The target is the immunity factor for TNT, from Mycobacterium.

Target sequence: MTERIEVSARLAEWARSGGWGVSKAEDGRAMFWKEGGQLQYLLGRNGDGWFVITHLERSGPEFLVVAAPSMETVERYFFGDFGSSVRWHRRLPDVREPFSREELAPGFSLATRTFDGVENRMALIDSGGAVVAVSGKDVLRGTGRLVRLSVYVSATVDDIVGSFLDPEGKPLFSLR

Starting nanobody, numbered sequentially along the chain: EVQLVESGGGLVQAGGSLRLSCVASGITSGFTHAAWYRQPPGNERDWVATITSVRTYYADSVKGRFTVSRDNAKNTLYLQMNSLEPEDTATYYCWDAPSQIWGQGTLVTVSS

Modelled complex:
């Protein structure tokens, strides 16, 4: 068995509690899926060693969602992203998450970067100037995604999971 | 199976202090993410405080007066309540995130 990408057992359990299947794709990427495989997230590595999350619908093209240099950042992203699915499956009220530039976690900023030969990707930058992640082409969704990620990387997995399970989304979030 | 039992509630004069306890049975790693909520008479349940693996958080109405803490050797969550006001009158509940279990509640009554 050659491990190319292995998600943590905790993330796999979290995804399943949100109704996501967890599998390995034929090319070795980690896969999260719904709707009998019609909706997929794929997690792999690129030639520069970055972890890359893409989205795929059955007959459509694969789109970049988020890429990050560390697996910890990618796992934080998924813990956050699956959180609404977990709440829905548990019949908990929707939470409001940050989405605007002014809601960036302290010490973070947004900039543009070239990634995999594509210019003008939105990027999340930490207080030391390092690129934490880059987002896909959708400018509006890309900004909101990176704002949410700034909160997730500022927290522990316990804090993220606990907030999505909290009746009111506390302390990281609040009811919508 | 997890059970949470709150204690320490009672009648106290405004300006006074109380310490609530929540003892857990059936949790394996102690409290890692836990909260206190309160339900004032005739009202909905409100968030009071949360303790996580690294930090504590408080509702604005209790900041500076209440302190959440834990002793995981005793599987106990605490809420120290100082400078109590009549508006703090409520049934106080503890909640554990991993188990998603609520305690049965302990009544705090703050008189003028």
């Amino acid at each position: 068995m050659t491990e190319r990408i292995e998600v943590s057992a905790r993330l796999a359990e979290w995804a399943r509690s949100g109704g996501w299947g967890v599998s390995k794709a034929e090319d070795g990427r980690a896969m999260f899926w719904k709707e009998g495989g019609q909706l997929q997230y794929l997690l792999g590595r690129n030639g520069d060693g970055w972890f890359v999350i893409t989205h795929l619908e059955r007959s459509g093209p694969e789109f970049l969602v988020v890429a990050a240099p560390s697996m910890e950042t990618v796992e934080r992203y998924f813990f956050g992203d699956f959180g609404s699915s977990v709440r829905w499956h548990r019949r908990l009220p929707d939470v409001r998450e940050p989405f605007s530039r002014e809601e960036l976690a302290p010490g973070f900023s947004l900039a543009t970067r070239t990634f995999d030969g594509v210019e003008n990707r939105m990027a999340l930058i930490d207080s030391g100037g390092a690129v934490v992640a880059v987002s896909g082409k959708d400018v509006l969704r890309g900004t909101g995604r990176l704002v949410r990620l700034s909160v997730y990387v500022s927290a522990t997995v316990d804090d993220i999971v606990g907030s999505f399970l909290d009746p009111e989304g506390k302390p990281l979030f609040s009811l919508r | 199976e997890v059970q949470l039992v709150e204690s320490g509630g009672g009648l106290v004069q405004a300006g006074g202090s109380l310490r609530l306890s929540c003892v857990a049975s059936g949790i394996t790693s102690g409290f890692t993410h836990a909260a206190w909520y309160r339900q004032p008479p005739g009202n909905e349940r409100d968030w009071v405080a949360t303790i996580t693996s690294v930090r504590t958080y408080y509702a604005d109405s209790v900041k500076g007066r209440f302190t959440v803490s834990r002793d995981n050797a005793k599987n106990t969550l605490y809420l120290q309540m100082n400078s109590l006001e009549p508006e703090d009158t409520a049934t106080y509940y503890c909640w554990d995130a991993p188990s998603q279990i609520w305690g049965q509640g302990t009544l705090v009554t703050v008189s003028s």

Every structure and outcome here was computed, so the comparisons reflect predicted interfaces rather than measured affinities.

The first trial changed W to N at position 95, in the binder's CDR3, where the tryptophan lay against the target's L165, D166 and P167. The result was a better predicted binder and became the baseline. N95 kept only P167, and the contacts around it shifted. The binder's H33 gained a hydrogen bond to the backbone of target K170, and its A97 met target L165. Meanwhile, binder Y37 stopped packing against target D166, and binder Q100 let go of L165. A smaller side chain may have allowed the surfaces to settle together more comfortably.

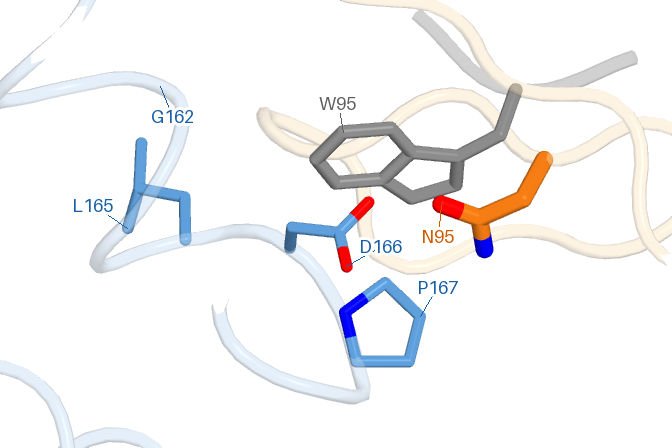
W to N at position 95 near target L165, D166 and P167, with the old side chain gray, the new one orange and target residues blue. The close-ups each come from a single predicted structure, whose polar contacts are dashed; some don't hold up in repeat predictions, and the text doesn't count them.

Next came S to D at position 53 in CDR2, where the serine just grazed the target's D158. This made a poorer predicted binder. The new aspartate put a negative charge close to that of D158, and repulsion between them is the likely cause.

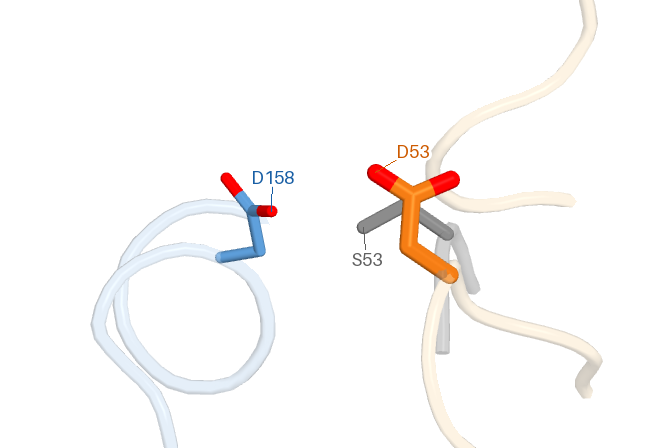
S to D at position 53, beside target D158.

The third trial replaced T with A at position 50, a CDR2 residue in light contact with the target's P171. The variant was a far poorer predicted binder, and no reliable complex emerged. So faint a contact does not explain the loss, though threonine may also have supported neighboring binder side chains.

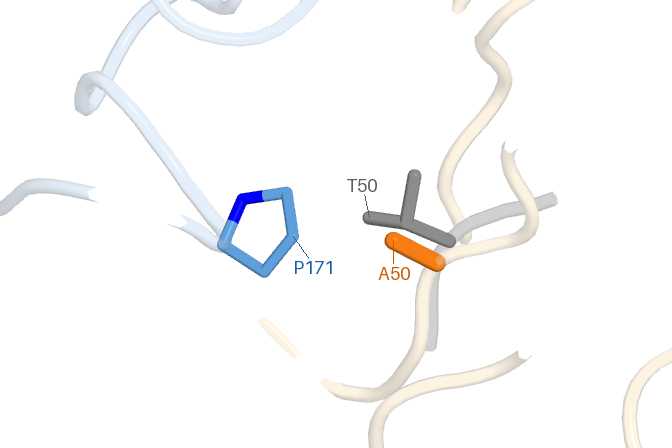
T to A at position 50, beside target P171.

In CDR1, H became F at position 33. The histidine had rested on the target's G162 and hydrogen bonded to the backbone of K170. Phenylalanine gave a better predicted binder and joined N95 in the baseline. The hydrogen bond was gone, but the ring lay against target D159, G162 and P171. Glycine has no side chain, so it leaves an exposed patch on the target's helix, and a flat, nonpolar ring of this size probably covered it well.

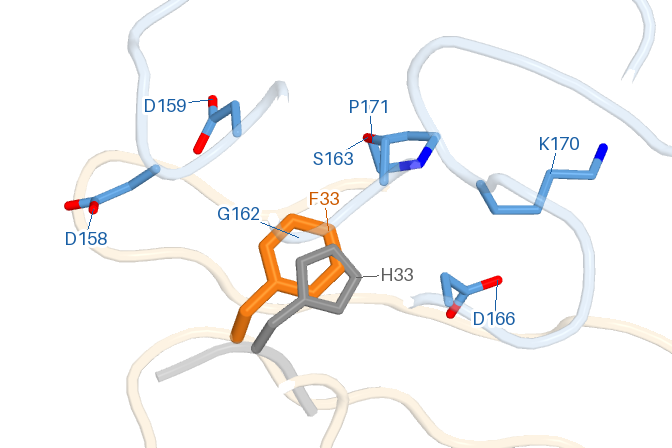
H to F at position 33, with target D159, G162, K170 and P171.

The fifth trial changed Q to P at position 100 in CDR3. The glutamine had both packed against and hydrogen bonded to the target's R90. A much poorer predicted binder resulted. Proline only brushed R90, and its side chain cannot form a hydrogen bond. It also restricts the backbone, so the cost may have come from the lost bond, a reshaped loop or both.

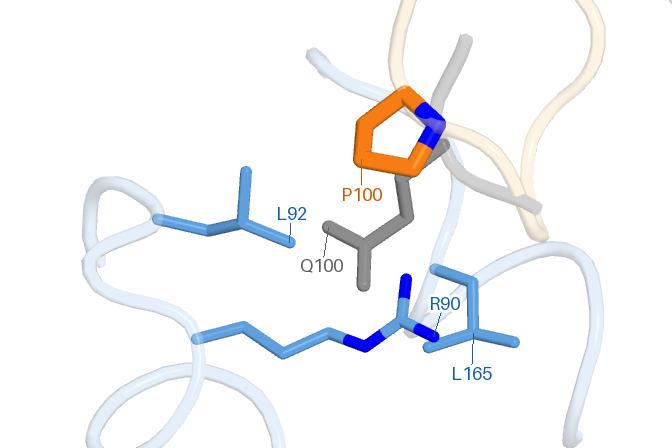
Q to P at position 100, near target R90, L92 and L165.

At position 33, where the baseline's ring touched the target's D159, G162 and P171, F was replaced with K. This was a far poorer predicted binder, for which no dependable binding pose was found. Although there are target aspartates nearby, a flexible, charged chain was presumably a weak substitute for a ring against glycine and proline.

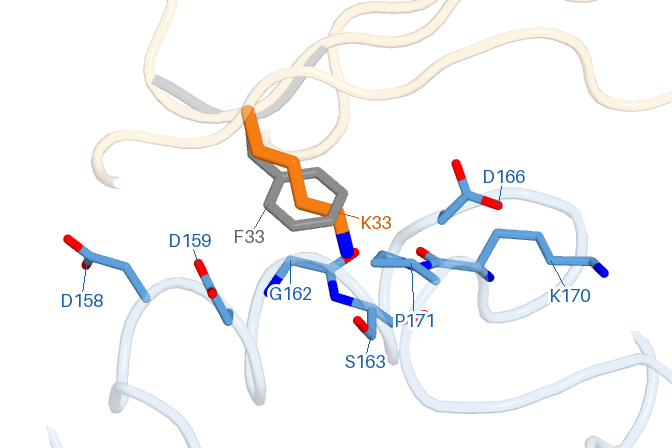
F to K at position 33, overlaid on the baseline's pose near target D159, G162 and P171.

Another trial changed F to G at position 33, removing the side chain that met those same target residues. It too gave a much poorer predicted binder, and the model could not place it with confidence. Glycine probably left a gap over the target's helix and may also have loosened CDR1.

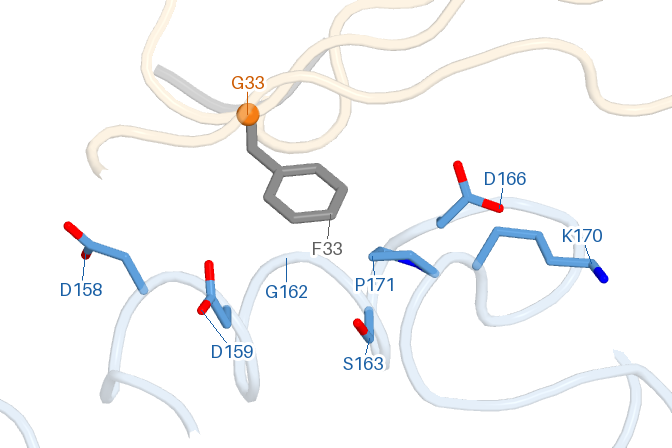
F to G at position 33, with target D159, G162 and P171.

F to L at position 33 then exchanged the ring on target D159, G162 and P171 for a branched, nonpolar side chain. The variant was a far poorer predicted binder. Leucine held on to G162 alone, and the binder's T52 lost its hydrogen bond to target D159. Being hydrophobic was apparently not enough without the ring's breadth.

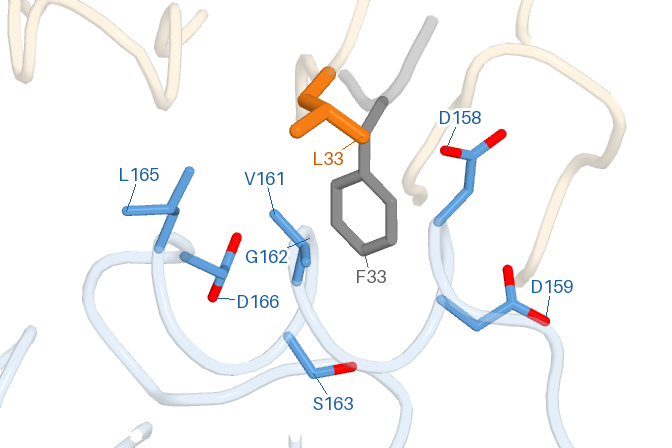
F to L at position 33, near target D159 and G162.

The ninth trial tried F to W at position 33, putting a larger ring system where phenylalanine met target D159, G162 and P171. Here again was a much poorer predicted binder. Tryptophan touched the same residues, but hydrogen bonds from binder T52 to target D159 and from binder S53 to target D158 disappeared. Its bulk may have nudged CDR2 away from the helix, showing how a residue can keep its own contacts while costing its neighbors theirs. F33 stayed.

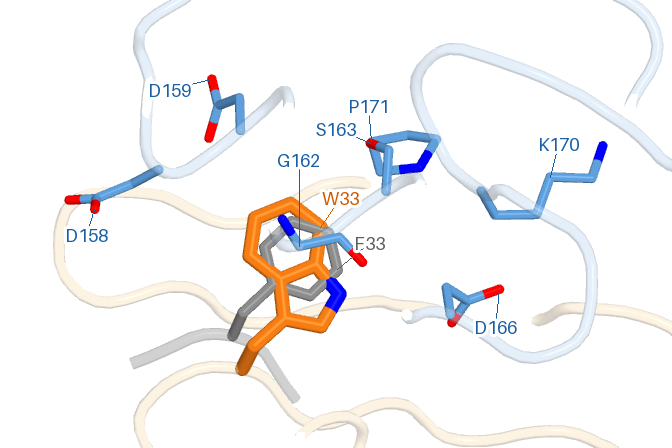
F to W at position 33, among target D158, D159, G162 and P171.

In CDR3, P became Y at position 98, where proline had only skimmed the target's R90 and L165. Predicted binding was essentially unchanged, and the baseline kept its proline. Tyrosine packed against L165 and formed a hydrogen bond to target R10. These additions brought no clear benefit, perhaps because losing proline's rigidity offset them.

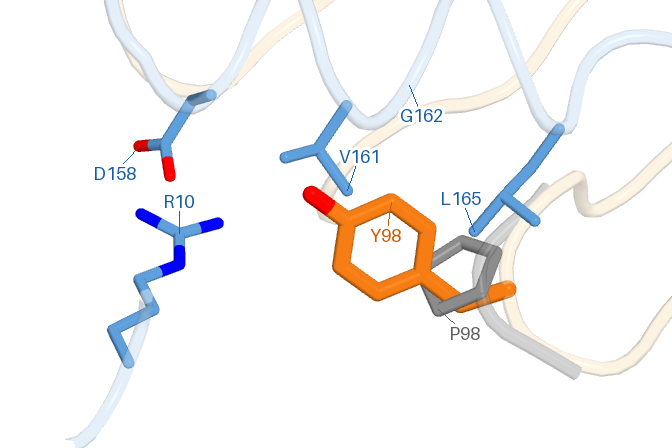
P to Y at position 98, with target R10 and L165.

The following trial replaced Y with R at position 57, a CDR2 residue whose ring sat against the target's P171. Arginine made a far poorer predicted binder, with no trustworthy pose. Aromatic rings pack well against proline, and a long, charged side chain likely could not supply a comparable surface.

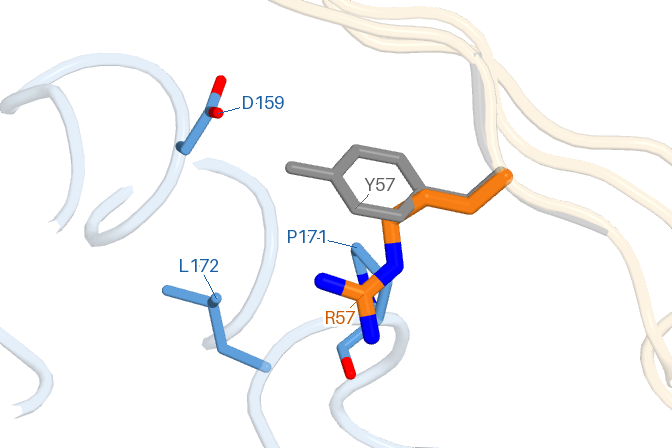
Y to R at position 57, overlaid on the baseline's pose near target D159, P171 and L172.

Back at position 95, N was changed to K. The asparagine had been in contact with the target's P167. The replacement produced a much poorer predicted binder, and its placement on the target was uncertain. Lysine may have been too long for the space, or its charge costly to bury, even with target D166 nearby.

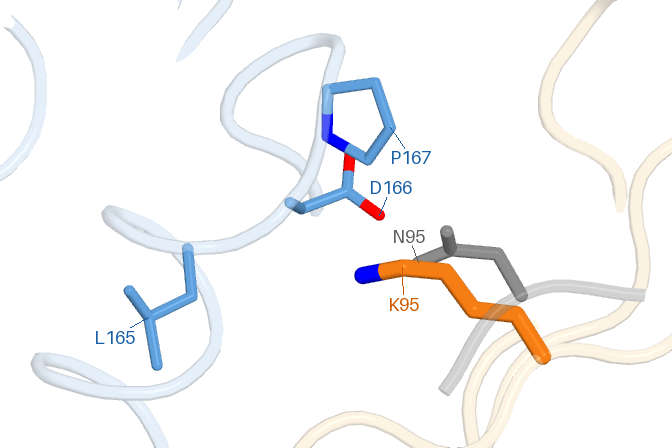
N to K at position 95, near target L165, D166 and P167.

N to R at position 95 placed a different basic residue where asparagine met target P167. This was also a far poorer predicted binder. Arginine kept that contact and added a hydrogen bond to the backbone of target L165, but the binder's A97 no longer packed against L165. Since tryptophan, lysine and arginine all trailed asparagine, the site appears to prefer a compact, uncharged side chain.

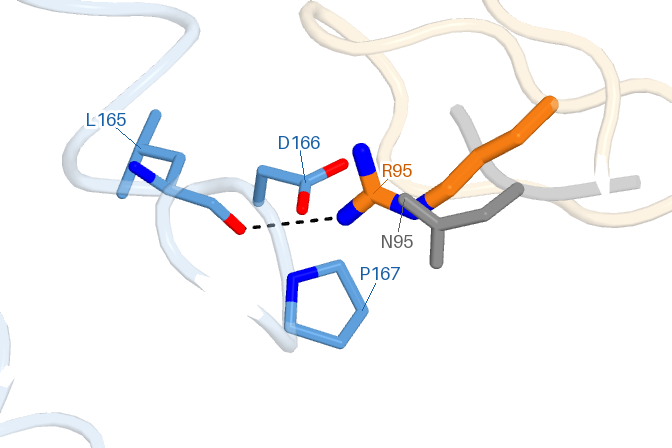
N to R at position 95, near target L165, D166 and P167.

In CDR2, T became S at position 52. The threonine had packed against the target's D159 and hydrogen bonded to it. Serine yielded a better predicted binder and was carried into the baseline alongside F33 and N95. It preserved the hydrogen bond while giving up the packing. The hydroxyl seems to have been the useful part, and dropping the methyl group may have eased crowding around the aspartate.

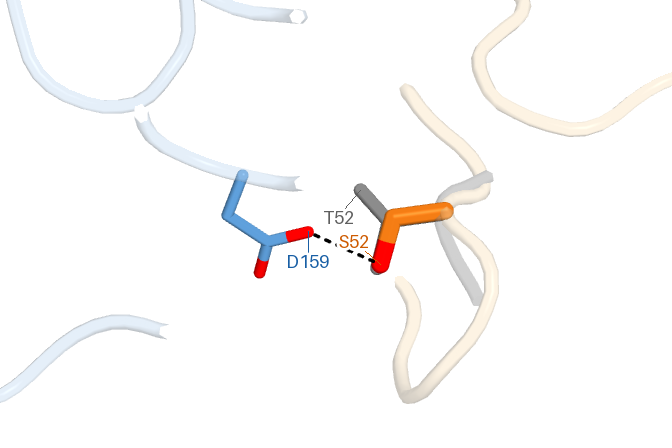
T to S at position 52, beside target D159.

The next trial changed Y to V at position 57. In this baseline, the tyrosine hydrogen bonded to the target's D159 as well as resting on P171. The variant was a poorer predicted binder. Valine still touched P171 but lost D159, probably because it was too short to span the two.

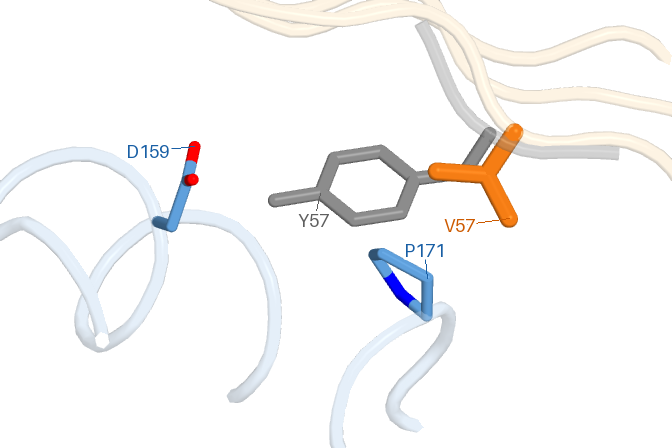
Y to V at position 57, with target D159 and P171.

Y to F at position 57 removed only the hydroxyl from the residue bridging target D159 and P171. It was about as good a predicted binder as the baseline, which retained tyrosine. Phenylalanine packed against both residues without the hydrogen bond. Taken with the valine and arginine results, this suggests that the ring mattered more than its hydroxyl.

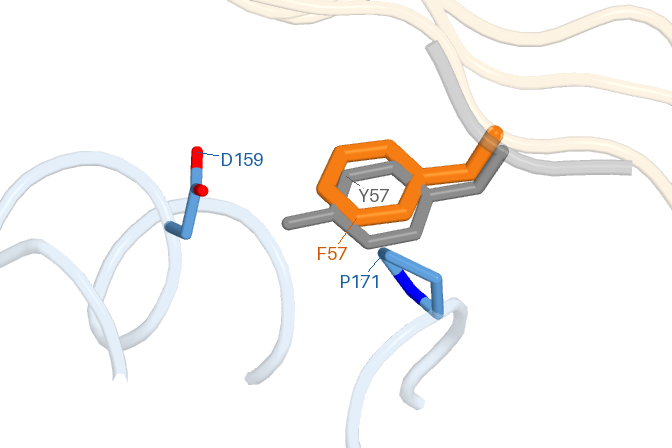
Y to F at position 57, with target D159 and P171.

At position 52, S was replaced with K, exchanging the side chain that hydrogen bonded to the target's D159. The outcome was a far poorer predicted binder with no convincing pose. Lysine can pair with aspartate in principle, but a spot where serine outdid threonine probably had no room for so long a chain.

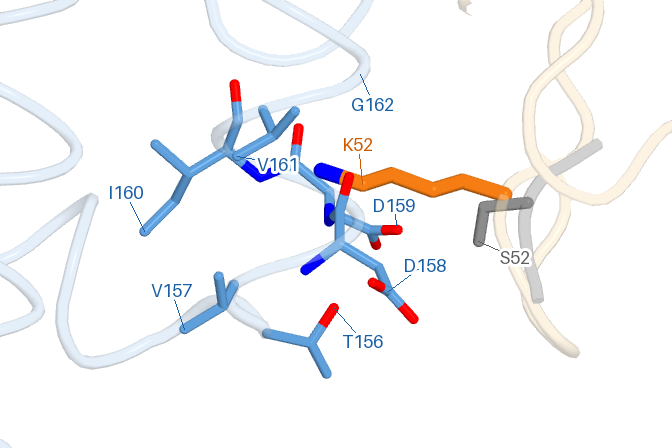
S to K at position 52, overlaid on the baseline's pose near target D158, D159 and G162.

The best design overall combined H to F at position 33, T to S at position 52 and W to N at position 95. It was a far better predicted binder than the starting nanobody, with a confidently modelled interface.

Its sequence: EVQLVESGGGLVQAGGSLRLSCVASGITSGFTFAAWYRQPPGNERDWVATISSVRTYYADSVKGRFTVSRDNAKNTLYLQMNSLEPEDTATYYCNDAPSQIWGQGTLVTVSS

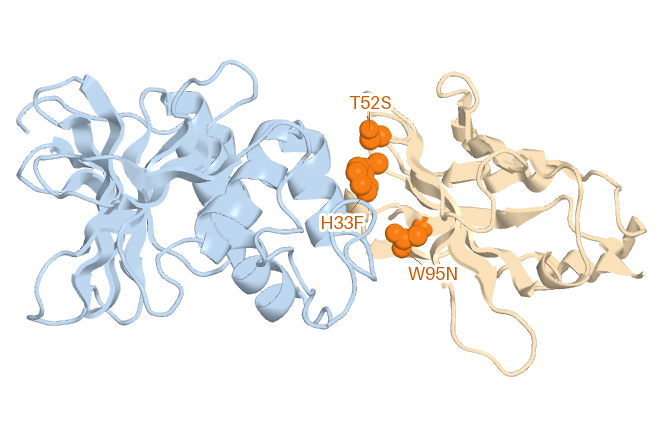
The whole final complex, with the target pale blue, the binder pale orange and the side chains that differ from the start shown as orange spheres.

On this target, the predictions favor close shape matching along the helix that carries D158, D159 and G162 and the loop that follows it. They favor phenylalanine at binder position 33, which in the final model covered target G162, S163 and P171. An aromatic ring at binder position 57, either tyrosine or phenylalanine, suits P171, and threonine at position 50 is worth keeping beside it. Serines at binder positions 52 and 53 offer small hydrogen bond donors to target D159 and D158, respectively.

In CDR3, the predictions favor a compact asparagine at position 95 against target P167 and glutamine at position 100 for the hydrogen bond to target R90. The binder's framework residues Y37, W47 and W102 also lined the target's loop from D166 to P171, while binder V54 and A97 met target T156 and L165, though none of these was varied.

The predictions disfavor a negative charge at binder position 53, proline at position 100, and side chains much smaller or larger than phenylalanine at position 33. They also warn against answering this acidic surface with long, positive side chains: every lysine or arginine tried, at binder positions 33, 52, 57 and 95, made a far poorer predicted binder.